User: A tryptophan, with its broad aromatic ring, stands out in this mostly helical site on a DUF3572 domain-containing protein from Rhodospirillales. How does the minibinder meet it?

Target sequence: MGVTAKQGSAPQGGAATQAEIVALRALAWLMSDEDRALRFLTASGCDATSLRRRANDPLLLGSVLDVIMEDEASLIEFSAWADLEPAAAARARRLLPGAWSESQLP

Starting binder: MSAAQEFLRRFIEMLSSNGYIDDETKAELQEFAGEDNLQELVRDILKILVKAIKKHRGDPEKSEEIERMLRELVSFLLDFLEEKLEKKENSN

Folding the sequences together gives this model.
């Protein structure tokens, strides 16, 4: 008689689900400030229409975290706002697909 | 009352009805929803949801419910921002 893995007793109800929550909170943080949102759109190459359609796209959610982690001030501010340790954003990023190439120095 | 304020007031009511906030917290948040403090209200609501996730992490049914609430809030913010930015484009 095998003991089944207790998925419901894990501190994370699915690592991808927690990573999506962190990224969704980061997206909400960006959207709550117009200047922050416009800077994200410029850095990611998305426009507002694309952002609306792709909000549940794991590639977009990964890009949100990439942009925040590239700017140390943004990472610290988001982490403090979210009451997360700074390492939590990096962990969430690793669980989301589509590591996009950030700015490549010409 | 704007559509954004009405959505947020109903969202706060839902938090209270599901037992995630008490009546005093509900009244404080509803007071913010009546003012032009949308960004700060959203921040406060998200902090409440995160605290609720932490508080109920041993309860998968409550955790899924709170996640759904979080996604509803984010979806609303995206719709609101998109409409605001589209109005700018159309005005230009």
């Amino acid at each position: 008689m095998g003991v089944t893995a207790k998925q419901g007793s894990a501190p994370q109800g699915g690592a991808a689900t927690q990573a999506e929550i962190v990224a969704l909170r980061a997206l909400a943080w960006l959207m709550s400030d117009e200047d922050r949102a416009l800077r994200f759109l410029t850095a990611s190459g998305c426009d507002a229409t694309s952002l609306r359609r792709r909000a549940n796209d794991p590639l977009l959610l990964g890009s949100v975290l990439d942009v925040i982690m590239e700017d140390e001030a943004s990472l610290i501010e988001f982490s403090a706002w979210a009451d997360l340790e700074p390492a939590a954003a990096a962990r969430a990023r690793r669980l989301l697909p589509g590591a996009w190439s950030e700015s490549q120095l010409p | 009352m704007s559509a954004a304020q009405e959505f947020l007031r109903r969202f706060i009511e839902m938090l209270s009805s599901n037992g995630y906030i008490d009546d005093e917290t509900k009244a404080e948040l509803q007071e913010f929803a009546g003012e032009d403090n949308l960004q700060e209200l959203v921040r406060d609501i998200l902090k409440i949801l995160v605290k609720a996730i932490k508080k109920h992490r041993g309860d998968p049914e409550k955790s899924e419910e709170i996640e759904r609430m979080l996604r509803e809030l984010v979806s609303f913010l995206l719709d609101f921002l998109e409409e605001k930015l589209e109005k700018k484009e159309n005005s230009n």

Reply: That is target W81, which lies against R43 and L46 of the binder's helix 3. Binder helix 4 runs across target I21, L24, L27, A28 and M31, with salt bridges to target E20, E34 and R52. Every structure here, and every verdict on binding, comes from computation rather than measurement. Each step makes a substitution in the binder and is compared with the parent, the best design so far.

User: If E82F were made in helix 4, would binding to the target suffer?

Reply: No, it is predicted to hold steady, and the parent stays. Phenylalanine keeps the contact with target A48 but gives up the salt bridge to target R52, while binder Q39 loses a hydrogen bond to the target backbone at S32. That salt bridge seems dispensable, perhaps because binder D79 also pairs with the arginine.

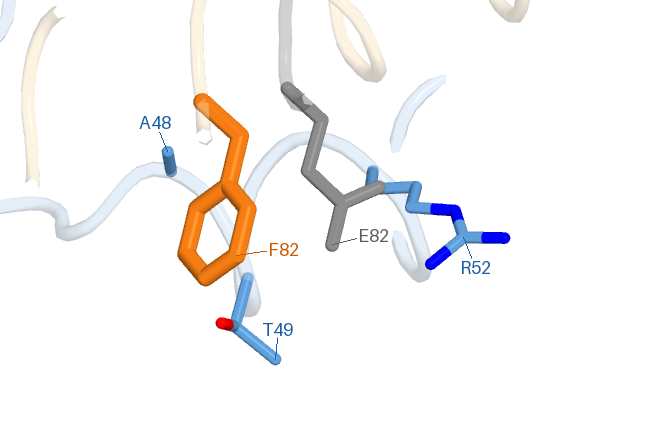
E82F near target A48, T49 and R52, with the old side chain gray, the new one orange and target residues blue. Throughout, dashed lines are the polar contacts of just the one model drawn; some don't hold up in repeat predictions, and the text doesn't count them.

User: Is the S63L variant going to bind the target worse?

Reply: No, about equally in the prediction, so it is not kept. The helix 4 serine has no lasting contact, whereas leucine reaches target Q18 and I21. Extra contact at this end of the helix apparently adds little.

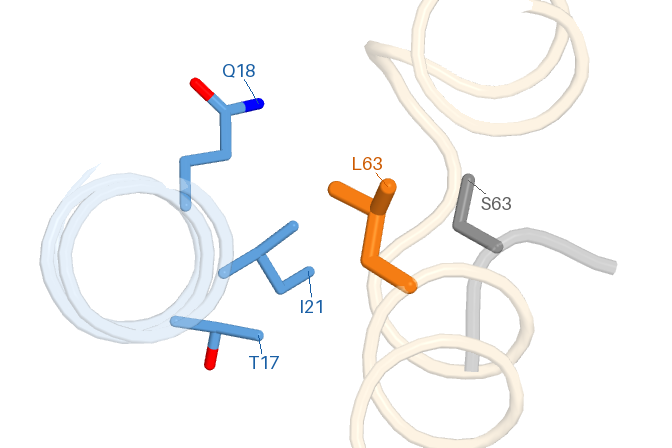
S63L with target T17, Q18 and I21.

User: What does R43V do to the strength of the complex?

Reply: It is predicted to weaken it greatly. Arginine lies against target W81, and with valine no reliable binding arrangement emerges. A long, positive side chain suits an aromatic face, and valine probably lacks the reach to replace it.

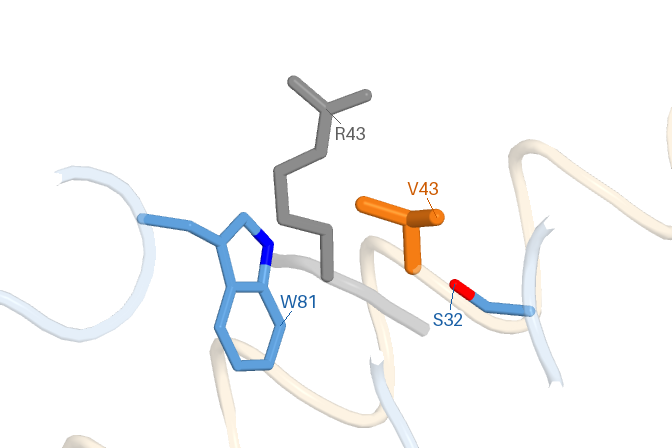
R43V beside target S32 and W81.

User: If L77V were made, would binding suffer?

Reply: Yes, predicted binding would suffer. This helix 4 leucine rests on target A28, but valine touches target M31 instead and the binder shifts. Binder R43 and L46 leave target W81, and binder V50 moves onto it. A shorter side chain, branched next to the backbone, seems to seat the helix differently.

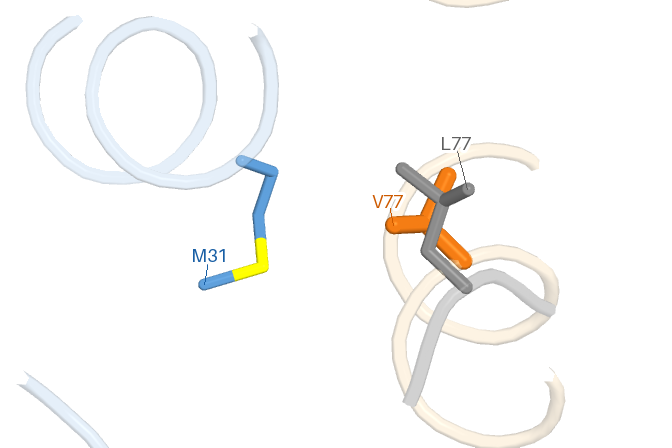
L77V near target M31, with the old binder laid onto the new pose.

User: Is the L78R variant going to bind worse?

Reply: Yes, worse by the prediction. Leucine, in helix 4, sits against target M31 and L51, while the arginine variant has no trustworthy placement. A charge is probably unwelcome among those nonpolar side chains.

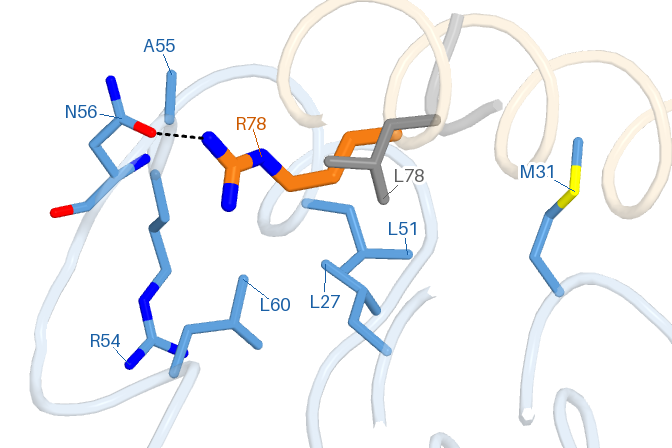
L78R among target L27, M31, L51, A55 and their neighbors.

User: What does L78I do to the complex?

Reply: It strengthens it in the model and becomes the parent. Isoleucine keeps target M31 and L51 and adds target A48 and R52, suggesting that its shape fits this hydrophobic patch better. Elsewhere, binder E67 moves from target I21 to A15 and A16. Binder R71 loses its salt bridge to target E20, and binder Q39 its hydrogen bond to the target backbone at S32.

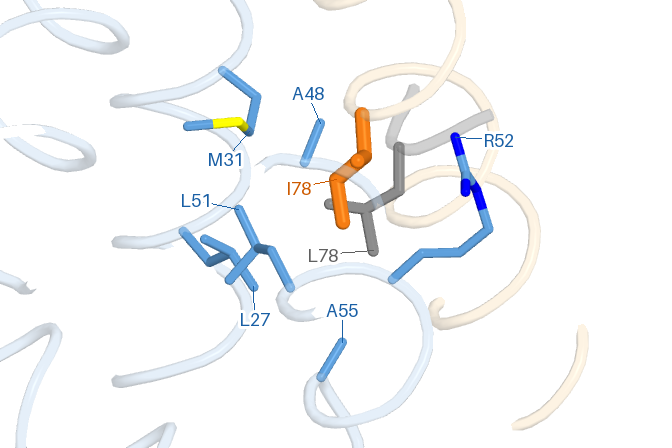
L78I surrounded by target M31, A48, L51, R52 and nearby residues.

User: If Q39E were made in helix 3, would binding suffer?

Reply: No, binding is actually expected to improve, and this variant, still carrying L78I, is the new parent. Glutamine touches target S32 and makes hydrogen bonds to target D33 and, through backbone, W81. Glutamate forms a salt bridge with target R36 and lies against target W81. Those gains presumably outweigh having a like charge close to target D33.

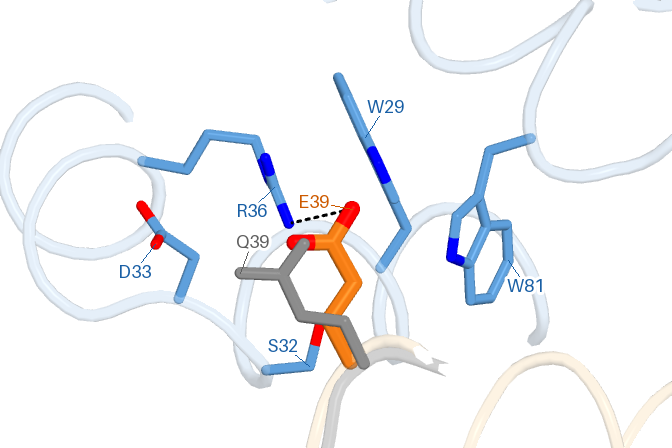
Q39E with target W29, S32, D33, R36 and W81.

User: Is the L38W variant going to bind worse?

Reply: Yes, far worse in the prediction. Binder L38, in helix 3, only grazes target S32, and tryptophan finds no consistent contact. The salt bridge from binder R71 to target E20 even returns, so the contacts do not explain the drop. The bulky ring might disturb the binder's own packing.

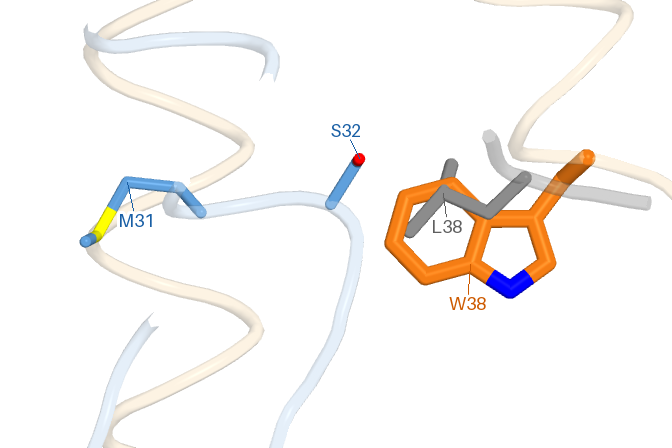
Binder substitution L38W near target M31 and S32.

User: What does L85F do to the strength of the complex?

Reply: Nothing notable is predicted, so the parent stands. Leucine, late in helix 4, touches target L38, and phenylalanine extends that to target E34 and L41. There seems to be room for a larger hydrophobic group, but little reward.

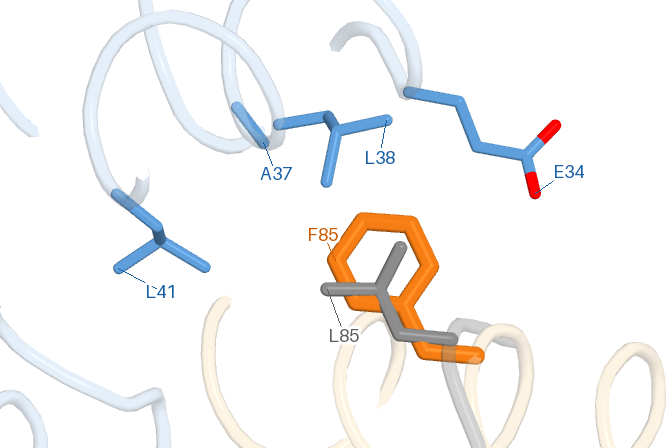
L85F beside target E34, A37, L38 and L41.

User: If I78D were made, would binding suffer?

Reply: Yes, predicted binding would suffer badly. Isoleucine nestles among target M31, A48, L51 and R52, and with aspartate the model cannot place the binder convincingly. Burying a carboxylate is costly, even near an arginine. Together with L78R, this suggests that the patch disfavors either charge.

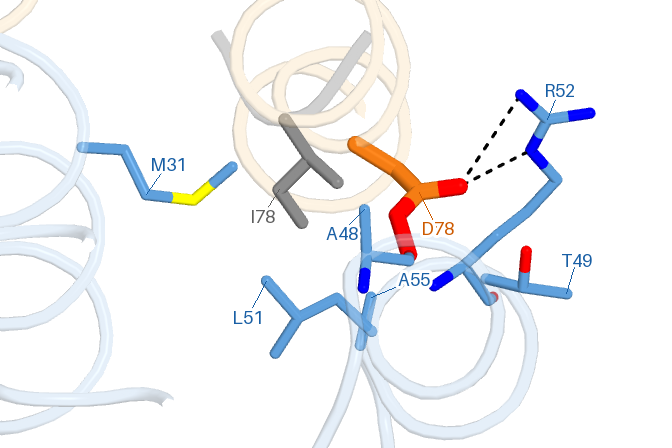
I78D amid target M31, A48, L51, R52 and their neighbors.

User: Is the L85Q variant going to bind worse?

Reply: Yes, the model has it binding worse. Glutamine still touches target L38, as leucine does, but binder L81 loses target M31. Since phenylalanine is tolerated here, hydrophobic character probably matters more than exact shape.

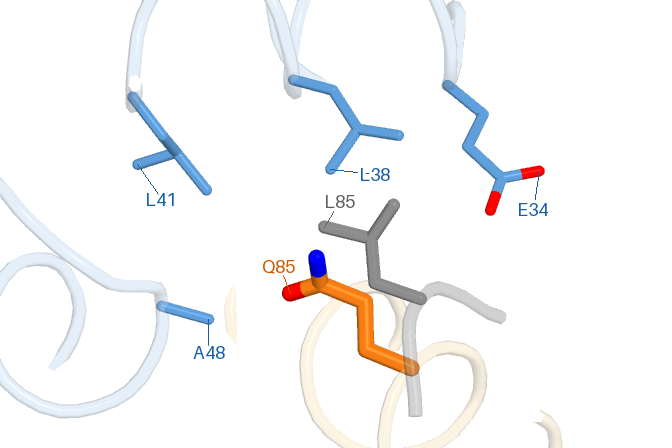
L85Q with target E34, L38, L41 and A48.

User: What does L77I do to the complex?

Reply: It weakens the predicted complex. Isoleucine keeps target A28 and adds target M31. Binder I78 loses target A48, although binder V74 gains target L24 and binder R71 regains target E20. Both valine and isoleucine branch next to the backbone, so that shape may be what this position dislikes.

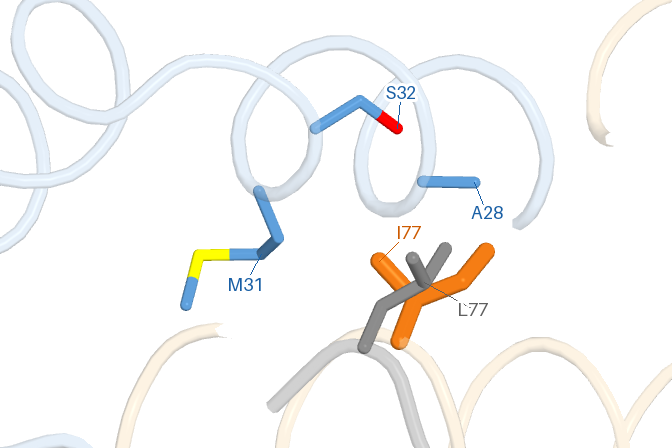
L77I against target A28, M31 and S32.

User: If E64Y were made, would binding suffer?

Reply: No, it is expected to stay level, and the parent is unchanged. Neither glutamate nor tyrosine keeps in touch with the target from this helix 4 position, so the ring probably has nothing to act on.

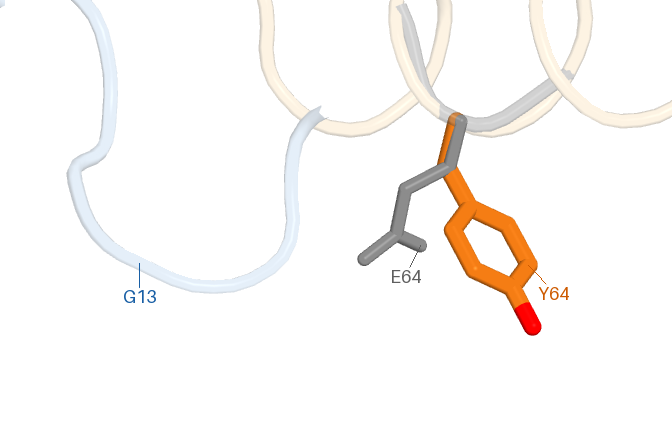
E64Y with target G13.

User: Is the R57A variant going to bind worse?

Reply: No, about equally by the prediction, and it is not carried forward. Neither residue at this loop position holds a target contact. Elsewhere, binder R71 and V74 gain target E20 and L24, while binder E67 and I78 lose target A16 and A48, with no evident net effect.

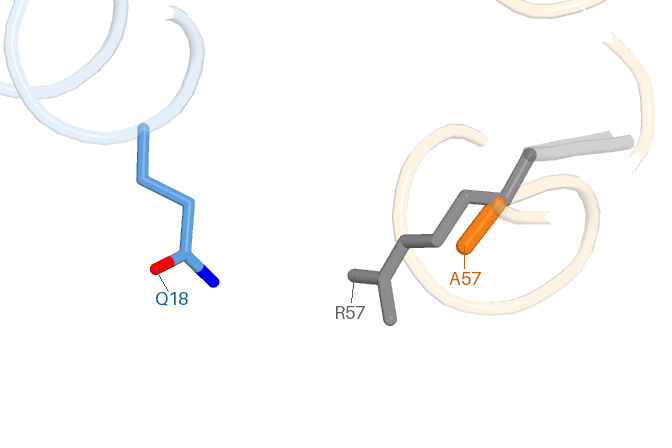
R57A near target Q18.

User: What does V42A do to the strength of the complex?

Reply: Nothing notable in the model, so valine stays. It touches target W81 from helix 3, whereas alanine loses contact and the binder shifts. Binder E39 leaves target D33, R36 and W81, but binder V50 reaches target W81, binder L46 meets target A28, and binder R43 hydrogen-bonds to the target backbone at S32. The new contacts may offset the losses.

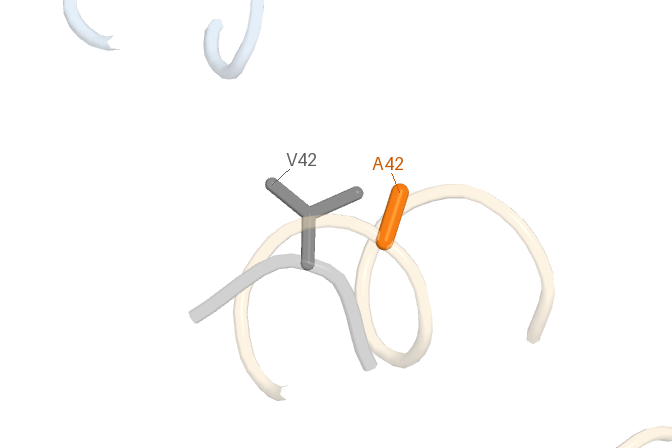
V42A with the old binder laid onto the new pose and no target residue close enough to be drawn.

User: If E67D were made, would binding suffer?

Reply: No, predicted binding would hold, and the parent remains. The shorter acid keeps the hydrogen bond from helix 4 to the target backbone at A16 but stops resting on target A15 and A16. That packing appears to contribute little.

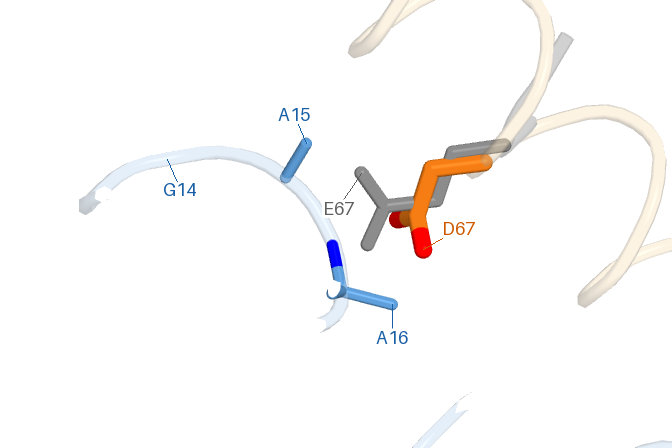
E67D beside target G14, A15 and A16.

User: Is the R43Q variant going to bind worse?

Reply: Yes, it is predicted to bind worse. Glutamine trades the contact with target W81 for a hydrogen bond to target S32, and the binder shifts. Binder E39 loses target R36 and W81, while binder V50 gains target W81 and A82. With valine also unfavorable, arginine's length, charge or both seem to matter beside the tryptophan.

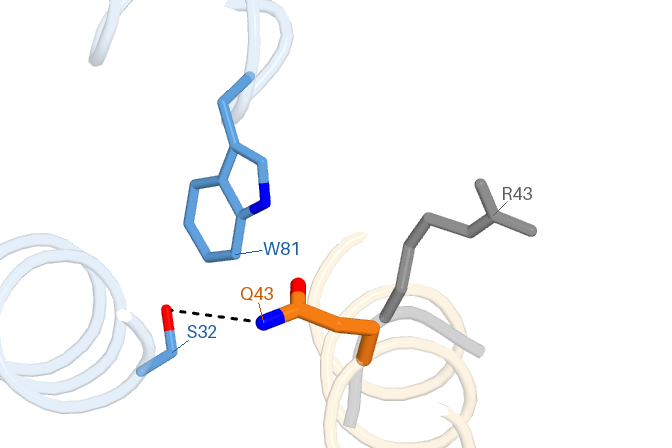
R43Q near target S32 and W81, with the old binder laid onto the new pose.

User: What does L70I do to the complex?

Reply: It strengthens the modelled complex and is kept. Leucine touches target L24 from helix 4, and isoleucine spans both target I21 and L24. Binder V74 also gains target L24, binder R71 regains its salt bridge to target E20, and binder E67 moves from target A16 to T17. Binder L46 loses target W81, but a snugger fit along helix 4 plausibly outweighs that.

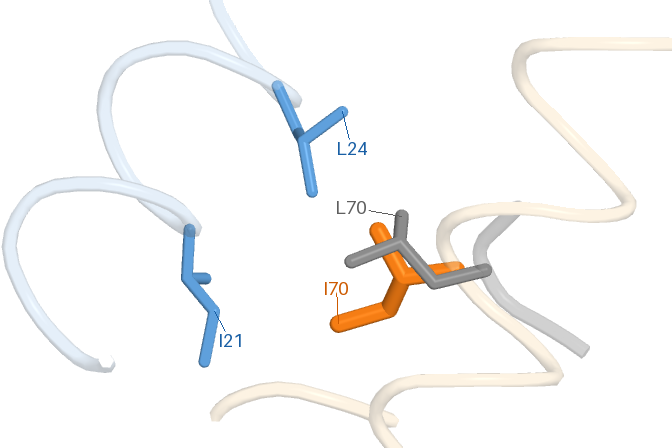
L70I against target I21 and L24.

User: Which design comes out best overall?

Reply: The one carrying Q39E/L70I/L78I. It is predicted to bind far better than the starting design, and its interface is modelled with confidence.

Final binder: MSAAQEFLRRFIEMLSSNGYIDDETKAELQEFAGEDNLEELVRDILKILVKAIKKHRGDPEKSEEIERMIRELVSFLIDFLEEKLEKKENSN

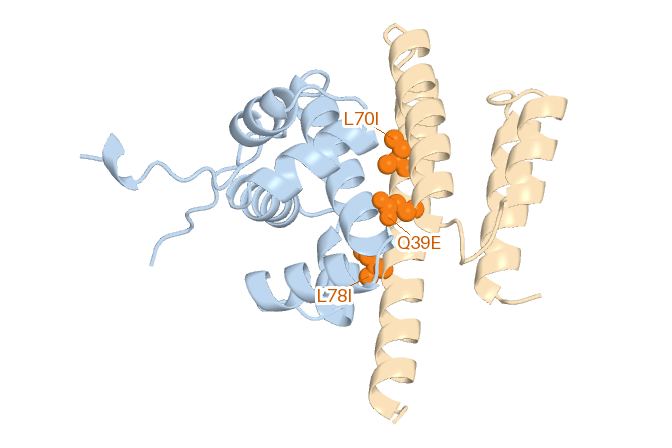
The whole final complex, with the target pale blue, the binder pale orange and the side chains that differ from the start as orange spheres.

User: What does this target want from a binder?

Reply: The predictions favor a hydrophobic stripe on binder helix 4: I70 against target I21 and L24, V74 on target L24 and L27, L77 on target A28, and I78 and L81 around target M31. Shape matters position by position, with isoleucine preferred at 70 and 78 but leucine at 77. Binder position 85 does best with a hydrophobic side chain.

On helix 3, they favor arginine at 43 against target W81 and glutamate at 39 near target R36. Binder R71, D79, E82 and K88 pair with charged target residues along the stripe, though the E82 bridge looks optional. The substitutions tried at binder positions 42, 57, 63, 64 and 67 make little predicted difference.

The models argue against either charge at binder position 78, valine or isoleucine at 77, valine or glutamine at 43, glutamine at 85 and tryptophan at 38.